Scientist: The target is an anti-sigma-factor antagonist from Actinomycetes, possibly one domain of it: MNSTPSPREPRPRALPDCALLTLPPEIDLGNADDLLAMVVRTLAVEAEYPQVVVLDLTATDFMDSQGVRFVSTLRTRLPATTELRLATAPHGLVARVLRLSGLRRDVPVYDDLLEAVAGRSYVVG

The starting antibody Fv, with heavy (HC) and light (LC) chains each numbered sequentially, is: VH: EVKLVESGPELKKPGETVKISCKASGFTFTDFYINWVKQAPGKGLKWMGWIDADTGKTTYADDFKGRFAFSLETSASTAYLQINNLKNEDTATYFCARSTYLIGPLIYWGQGTTLTVSS VL: DIVMTQAPATLSVTPGDRVSLSCRASQSISINLYWYQQKSHESPRLLLKYVVLLQSGIPSRFSGSGSGSDFTLTINSVEPEDVGMYYCQNYQNDRLTFGGGTKLEIK

Computed backbone of the complex, before any changes:
Amino acid sequence: MNSTPSPREPRPRALPDCALLTLPPEIDLGNADDLLAMVVRTLAVEAEYPQVVVLDLTATDFMDSQGVRFVSTLRTRLPATTELRLATAPHGLVARVLRLSGLRRDVPVYDDLLEAVAGRSYVVG
Amino acid sequence: EVKLVESGPELKKPGETVKISCKASGFTFTDFYINWVKQAPGKGLKWMGWIDADTGKTTYADDFKGRFAFSLETSASTAYLQINNLKNEDTATYFCARSTYLIGPLIYWGQGTTLTVSS
Amino acid sequence: DIVMTQAPATLSVTPGDRVSLSCRASQSISINLYWYQQKSHESPRLLLKYVVLLQSGIPSRFSGSGSGSDFTLTINSVEPEDVGMYYCQNYQNDRLTFGGGTKLEIK
């Protein structure tokens, strides 16, 4: 029986199974729909959805409102048992776009890929 | 059960052509890429390229542009590696391996096809 | 093209040893680094993905570290069944690149 993760409990965690998807240098009206379709197709062919999906935006230099919509739509498409996380370059345009859009309230954003994959907790046991 | 089954061993002479097959089962063939990997005797793994099982689009590693061709028989869930004008250095084991868009590791591999090219 | 360089070429060890295998990329590849084991006469088997994540069914004595261009596979306590070849692999720009491999053998 799969259990829903308990928020804020002080427990050590094993590293969850993860799919890391590296996104292109730009995400805008010209490619956002195709990118969404490709990501959904990639994830749908797995026998089981991974526990975590990390979108690697660390090499992405540009993202507009269509990129924000891509992320929010993907989050909606994923099952409740799959956590979506983002990784960005620190101090870049994409990190700023995500901050200003408010998306960070709903999707964790990391400035280090390894931390995004590991899902570092601020709770210390 | 995801399986990739390759055709049996081949013994060829220089100048001939070989066609190695990789038959897939246990998954929707057109959802994936099929990669080909060469391993010469006593040597490491060399990625040769992939074919998109949906579109037939191919990408070849630089060392494998020319005499090497990937193809599909979609109705048979089968990918092929053809090597033309065989040379002695083509003696190797050839693996097929499945991958998906945007995800790099190769989890499911065929058992390998041994090709011997000798005079 | 990215060149993946593995060292040493051969590593001779005693069971129980802690060993480390090096993989270096010719340019930064972030954490797009995978490790494979290949035993004699077998297909390669994925050990680790994204530097640190153990593939299902792989013993916990295997671990990975590194980022950018320098990576390490560690076997905490080598067992006789670990004999074989070890390859690192990068995936970037729709291309896969393997390192030259490290042979692990028992003295």

Colleague: All structures and outcomes here come from computational prediction, with no experimental measurement behind them.

Scientist: What does HC L102Y do? In CDR-H3, Leu102 packs against the target's Leu21, Met38 and Val39.

Colleague: It ranks lower than the starting design, which remains the reference. No reliable pose emerges. Tyrosine's larger ring and polar hydroxyl may suit this hydrophobic patch less well.

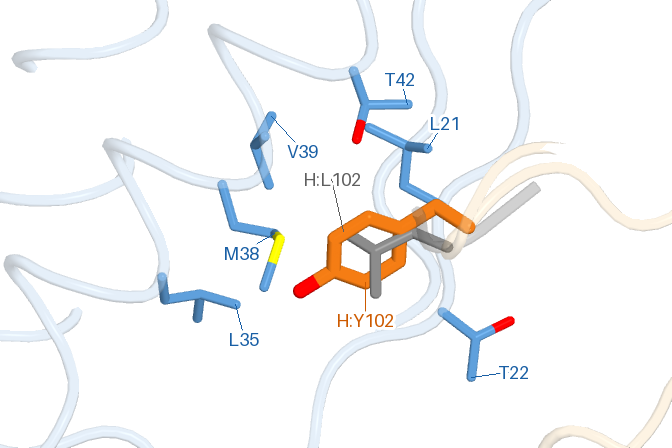
HC L102Y beside target Leu21, Met38 and Val39, with the old side chain gray, the new one orange and target residues blue. Dashes in these pictures mark polar contacts in a single prediction; the text follows the consensus of the predictions, so the two can differ.

Scientist: And HC I107D? This CDR-H3 isoleucine has no stable contact with the target.

Colleague: The predicted effect is negative, and the complex cannot be placed confidently. No lost contact explains it, though a charge here might disturb the loop's own packing.

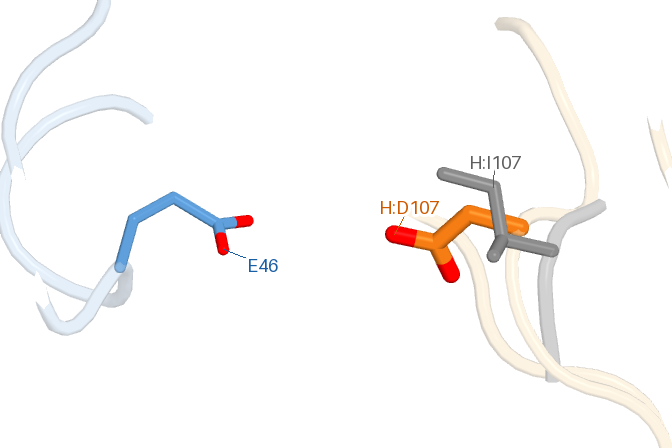
HC I107D with target Glu46.

Scientist: What about LC Q55M, in CDR-L2? Gln55 also makes no lasting target contact.

Colleague: It ranks higher and becomes the reference. Met55 makes none either, but LC Tyr50 gains packing against target Cys18, so the benefit may be indirect.

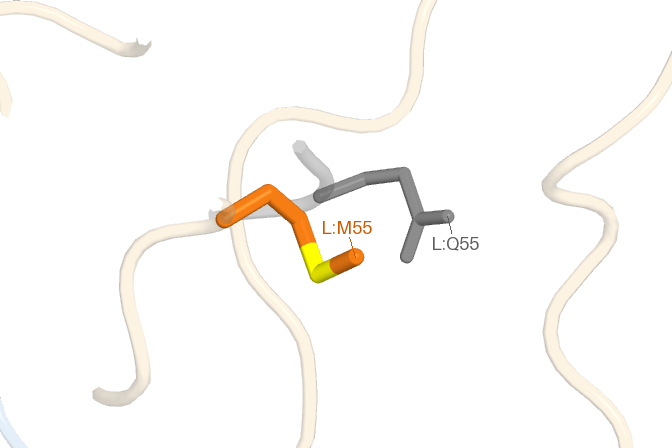
LC Q55M, with no target residue near enough to draw.

Scientist: How does HC F32W + LC I31F + LC Y50R fare? HC Phe32 rests on target Val45, and LC Ile31 on Leu20, Leu113, Leu114 and Val117. LC Tyr50 covers the target strand from Cys18 to Leu20 and hydrogen-bonds to Leu20's backbone.

Colleague: The modelled interface deteriorates sharply, leaving no dependable pose. Added bulk or charge could disrupt these hydrophobic contacts, but the trial cannot single out one replacement.

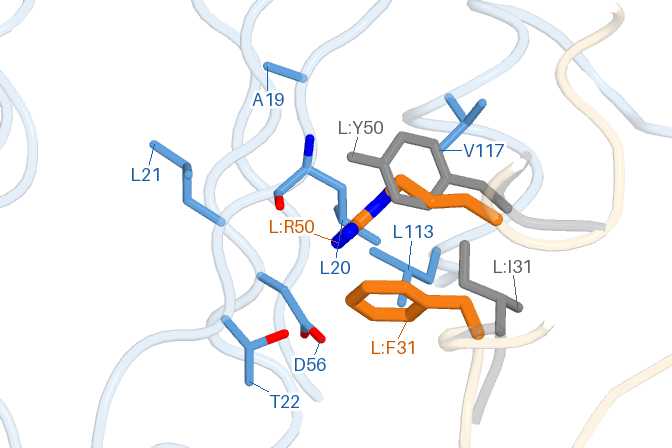
LC Y50R and LC I31F laid onto the earlier design's pose, near target Ala19, Leu20, Leu113 and Val117.

Scientist: Then LC Y50K alone, at the tyrosine lying along that strand?

Colleague: It is predicted to impair binding severely, again without a trustworthy pose. Lysine, like arginine, is flexible and charged, and probably cannot reproduce the ring's packing and the backbone hydrogen bond together.

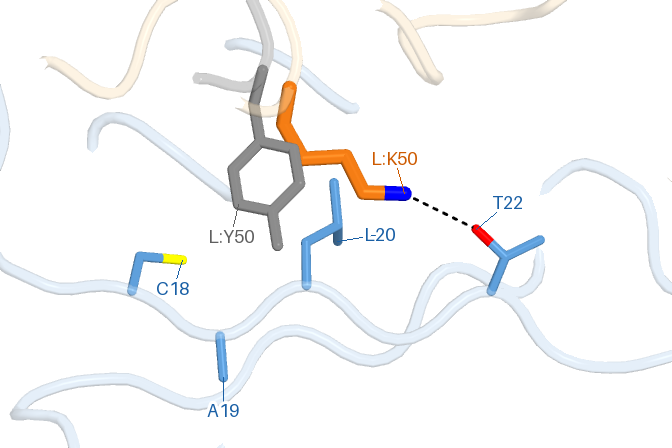
LC Y50K with target Cys18, Ala19, Leu20 and Thr22.

Scientist: What happens with HC P105M? Pro105, in CDR-H3, has no consistent target contact.

Colleague: It is predicted to be beneficial, and joins LC Met55 in the reference. Met105 gains no steady contact, so the interface offers no direct explanation. Removing proline's backbone constraint may let the loop settle differently.

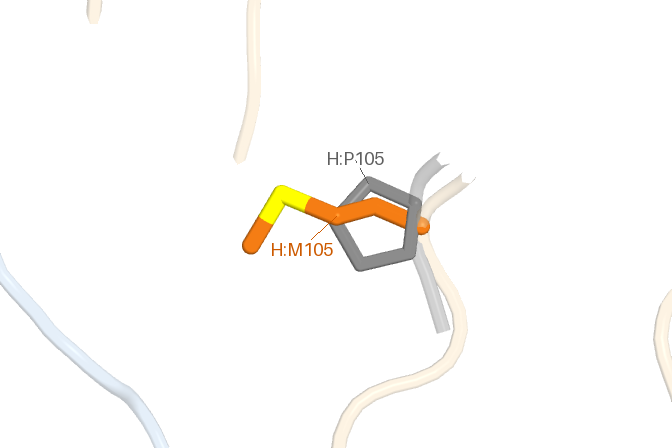
HC P105M, with no target residue within drawing range.

Scientist: And HC L102S? In this reference, Leu102 packs against target Met38 and Val39.

Colleague: That ranks lower. Serine only grazes target Leu20, Leu21 and Thr42, and is probably too small and polar to cover the surface that leucine does.

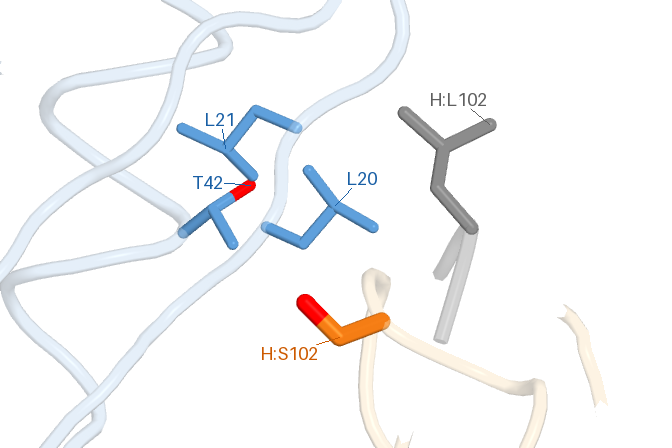
HC L102S, with the old binder laid onto the new pose, near target Leu20, Leu21 and Thr42.

Scientist: Next door is HC Y101F. Tyr101 currently packs against target Arg41 and hydrogen-bonds to it.

Colleague: The replacement is predicted to be neutral, so the reference keeps tyrosine. Phe101 holds no steady target contact, which suggests that the interaction with Arg41 contributes little.

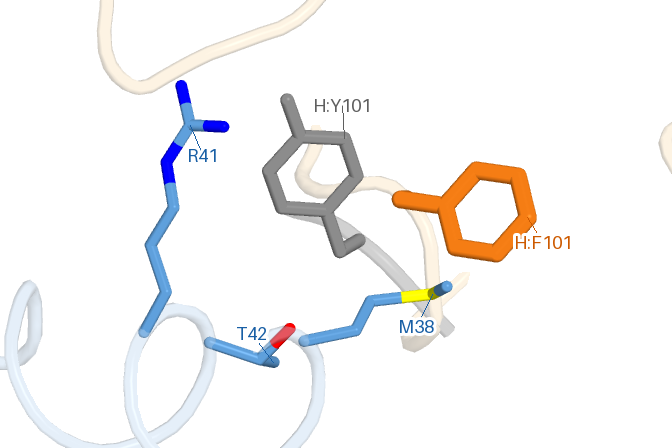
HC Y101F with target Met38, Arg41 and Thr42.

Scientist: What about HC T30R, in CDR-H1? Thr30 makes a backbone hydrogen bond with target Arg41.

Colleague: It ranks about the same and is not kept. Arg30 makes the same bond, and a main-chain interaction can plausibly tolerate quite different side chains.

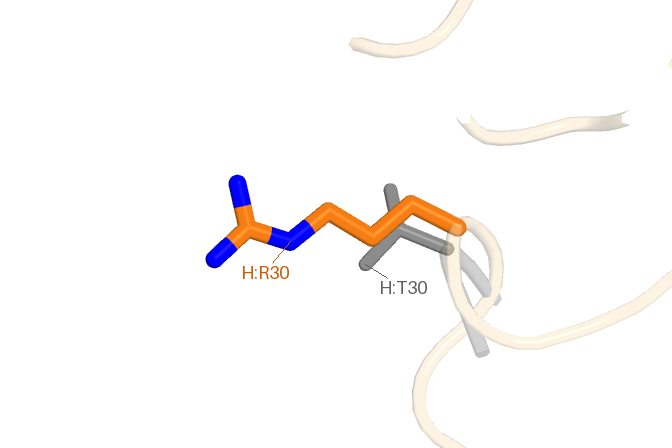
HC T30R, with no target residue close enough to show.

Scientist: Consider HC F32L + LC S30Y + LC L53V. HC Phe32 sits on target Val45, LC Ser30 brushes Asp56 and Leu113, and LC Leu53 packs against Leu15, Cys18 and Val117.

Colleague: The predicted effect is strongly negative, with no credible pose. Shrinking two hydrophobic side chains could leave gaps, and the new tyrosine could crowd the edge, but their effects cannot be separated.

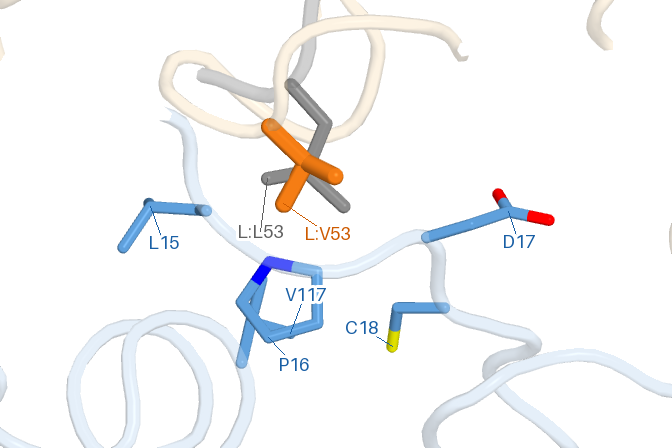
LC L53V with target Leu15, Pro16, Asp17, Cys18 and Val117.

Scientist: How does HC L102Y do with both methionines present, where Leu102 touches target Met38 and Val39?

Colleague: It ranks lower. Tyr102 reaches target Leu21, Met38, Val39 and Thr42, but LC Val52 loses target Leu15. Accommodating the ring may cost packing elsewhere.

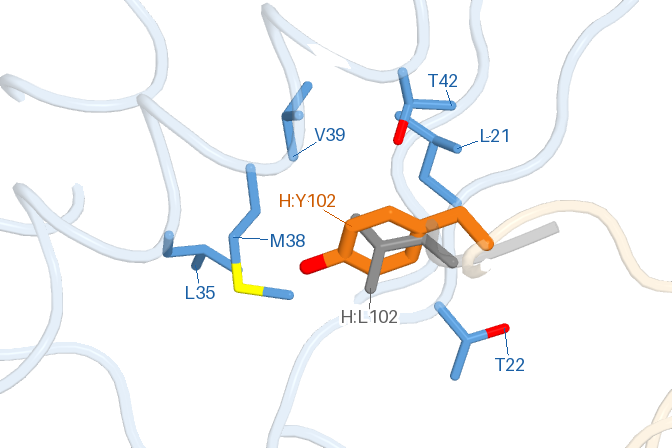
HC L102Y with target Leu21, Met38, Val39 and Thr42.

Scientist: And HC D31E + HC F32L + HC R98F? Asp31 and Phe32 both lean on target Val45, while Arg98 in CDR-H3 only skims Glu46.

Colleague: The modelled interface deteriorates. HC Glu31 keeps target Val45, but Leu32 and Phe98 find no steady partner, and the pose shifts. HC Tyr101 gains target Thr42, while HC Leu102 loses Val39, and LC Val52 and Leu53 lose Leu15. That lost packing may explain the decline, whichever replacement causes it.

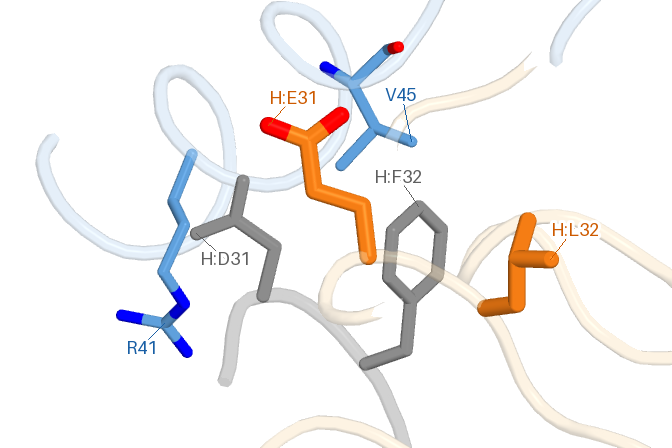
HC D31E and HC F32L with target Arg41 and Val45.

Scientist: What does LC I31Y do? In CDR-L1, Ile31 nestles against target Leu20 and the helical residues Leu113, Leu114 and Val117.

Colleague: It is predicted to be highly deleterious, and no convincing pose remains. The spot between strand and helix seems to suit a compact aliphatic group. An aromatic ring may be too large, which also fits the earlier combination containing phenylalanine here.

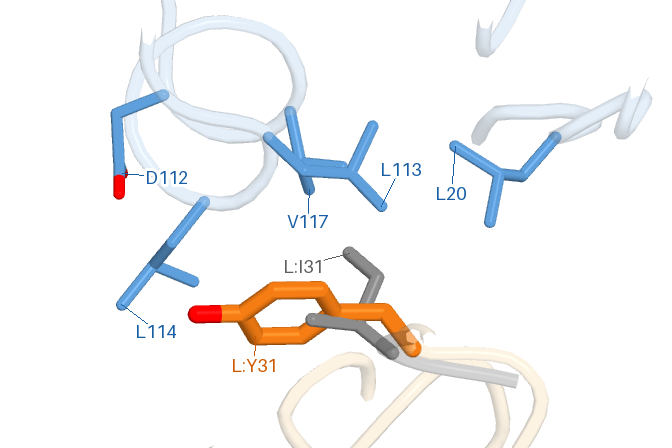
LC I31Y with target Leu20, Leu113, Leu114 and Val117.

Scientist: And LC L53F, at the CDR-L2 leucine touching target Leu15, Cys18 and Val117?

Colleague: It is predicted to impair binding. Phe53 keeps target Leu15 and Val117 but trades Cys18 for Ala118. LC Tyr50 also loses target Ala19, and LC Val52 loses Leu114, so the ring probably displaces its neighbours.

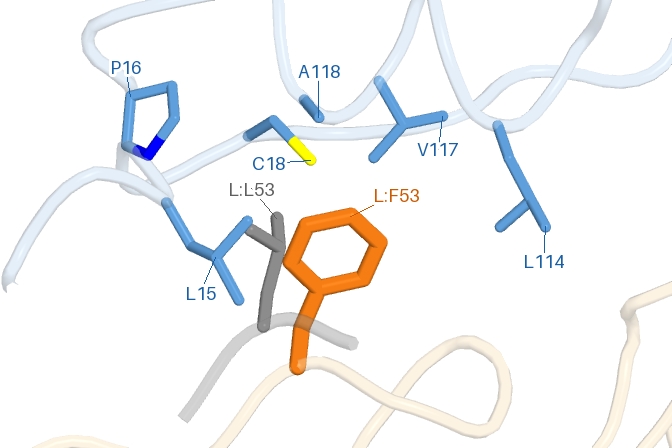
LC L53F with target Leu15, Cys18, Leu114, Val117 and Ala118.

Scientist: What about LC K49Y? This framework lysine forms a salt bridge with target Asp17 and a hydrogen bond to Cys18's backbone.

Colleague: It ranks far higher and becomes the reference. Tyr49 packs against target Pro16 and Cys18. HC Thr28 gains a backbone hydrogen bond with target Glu46, and HC Phe32 reaches Ala14, although HC Asp31 comes near the like-charged Glu46. HC Leu102 loses target Val39, and LC Val52 and Leu53 lose Leu15. Ring packing seems worth more here than the salt bridge, perhaps because water competes for exposed charges.

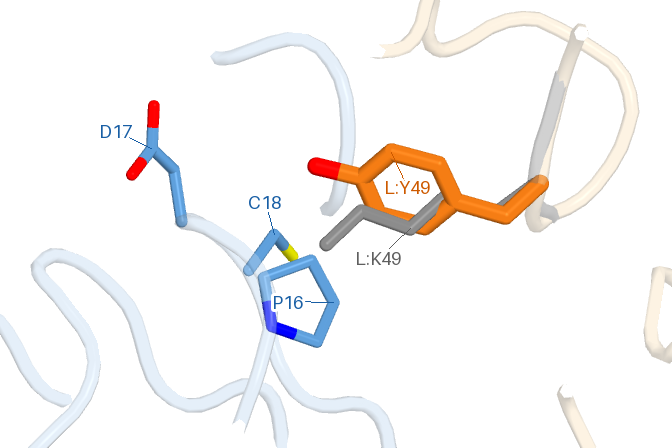
LC K49Y, with the old binder laid onto the new pose, near target Pro16, Asp17 and Cys18.

Scientist: What does HC L102Y do on this reference, where Leu102 contacts target Met38 and Thr42?

Colleague: The predicted effect is negative. Tyr102 adds target Leu21 and Val39. HC Thr30 gains a backbone hydrogen bond with target Arg41, HC Arg98 bonds to Ala14's backbone, and HC Tyr108 meets Pro12. However, HC Thr28, Phe32 and Thr100 lose target Glu46, Ala14 and Leu15, respectively. Tyrosine ranks lower in all three backgrounds, so touching more residues apparently need not mean fitting better.

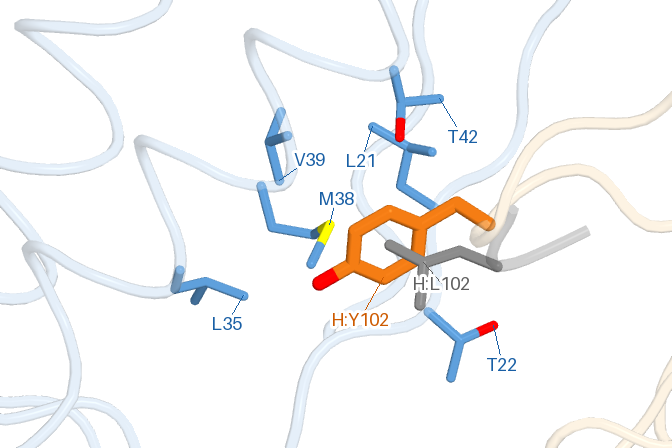
HC L102Y beside target Leu21, Met38, Val39 and Thr42.

Scientist: And HC L102I + HC Y108Q + LC N32L? HC Leu102 lies on target Met38 and Thr42. HC Tyr108 makes only glancing contact with target Pro12 and Arg13, as LC Asn32 does with Leu20 and Thr22.

Colleague: The modelled interface improves, and all three replacements are kept. In a shifted pose, HC Ile102 packs against target Leu21 and Thr42, HC Gln108 hydrogen-bonds to Ala14's backbone, and LC Leu32 just brushes Leu20. HC Ile107 gains target Pro16, and LC Tyr49 bonds to the backbones of Asp17 and Cys18.

HC Asp31 no longer sits close to target Glu46's charge, while HC Phe32 loses Ala14 and HC Asp52 loses a salt bridge with Arg41. A closer hold on the target's loop may explain the gain, but no replacement can be credited alone.

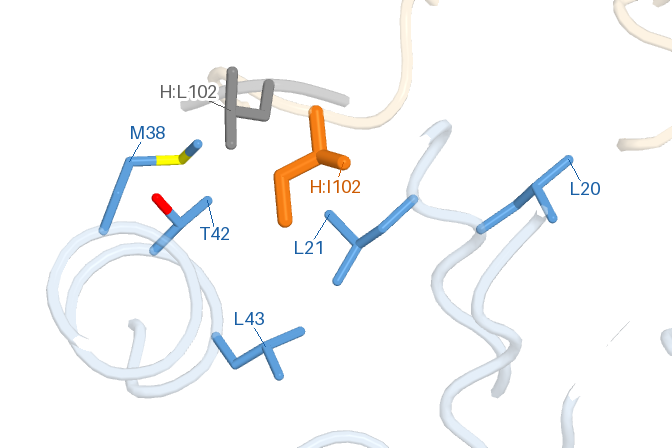
HC L102I with target Leu20, Leu21, Met38, Thr42 and Leu43.

Scientist: Which design is best overall?

Colleague: That one, carrying HC L102I + HC P105M + HC Y108Q + LC N32L + LC K49Y + LC Q55M. It ranks far higher than the start, and its interface is predicted with confidence. Its sequence is: VH: EVKLVESGPELKKPGETVKISCKASGFTFTDFYINWVKQAPGKGLKWMGWIDADTGKTTYADDFKGRFAFSLETSASTAYLQINNLKNEDTATYFCARSTYIIGMLIQWGQGTTLTVSS VL: DIVMTQAPATLSVTPGDRVSLSCRASQSISILLYWYQQKSHESPRLLLYYVVLLMSGIPSRFSGSGSGSDFTLTINSVEPEDVGMYYCQNYQNDRLTFGGGTKLEIK

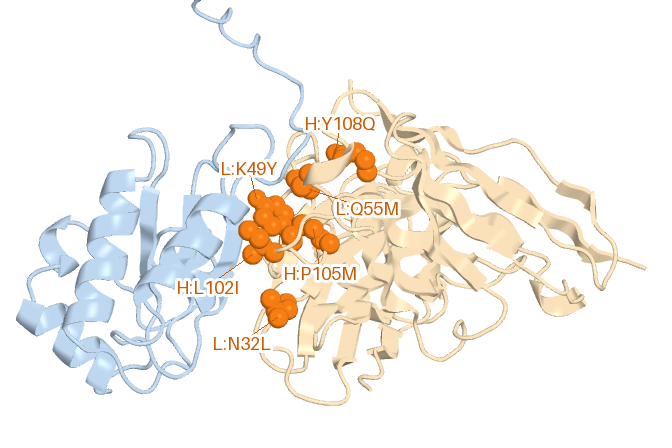
The whole final complex, with the target pale blue, the binder pale orange and side chains that differ from the start as orange spheres.

Scientist: So what does this target want from a binder?

Colleague: The predictions favor well-fitted hydrophobic packing, with hydrogen bonds to the backbone from target Ala14 to Leu20. Tyrosines at LC 49 and 50 supply both. Compact aliphatic side chains, LC Ile31 and Leu53, suit the surface between that strand and the helix bearing target Leu114 and Val117. HC 102 favors a medium-sized aliphatic residue facing target Leu21 and Thr42.

In the final model, target Pro16 also gathers HC Met105, HC Ile107 and LC Met55, while HC Gln108 and Arg98 bond to target Ala14's backbone. HC Phe32 covers target Leu15, Val45 and Glu46, though it is never replaced alone. Contacts with target Arg41 appear dispensable, as does the salt bridge to Asp17.

The predictions argue against aromatic rings at LC 31 and 53, tyrosine or serine at HC 102, a positive charge at LC 50, and aspartate at HC 107.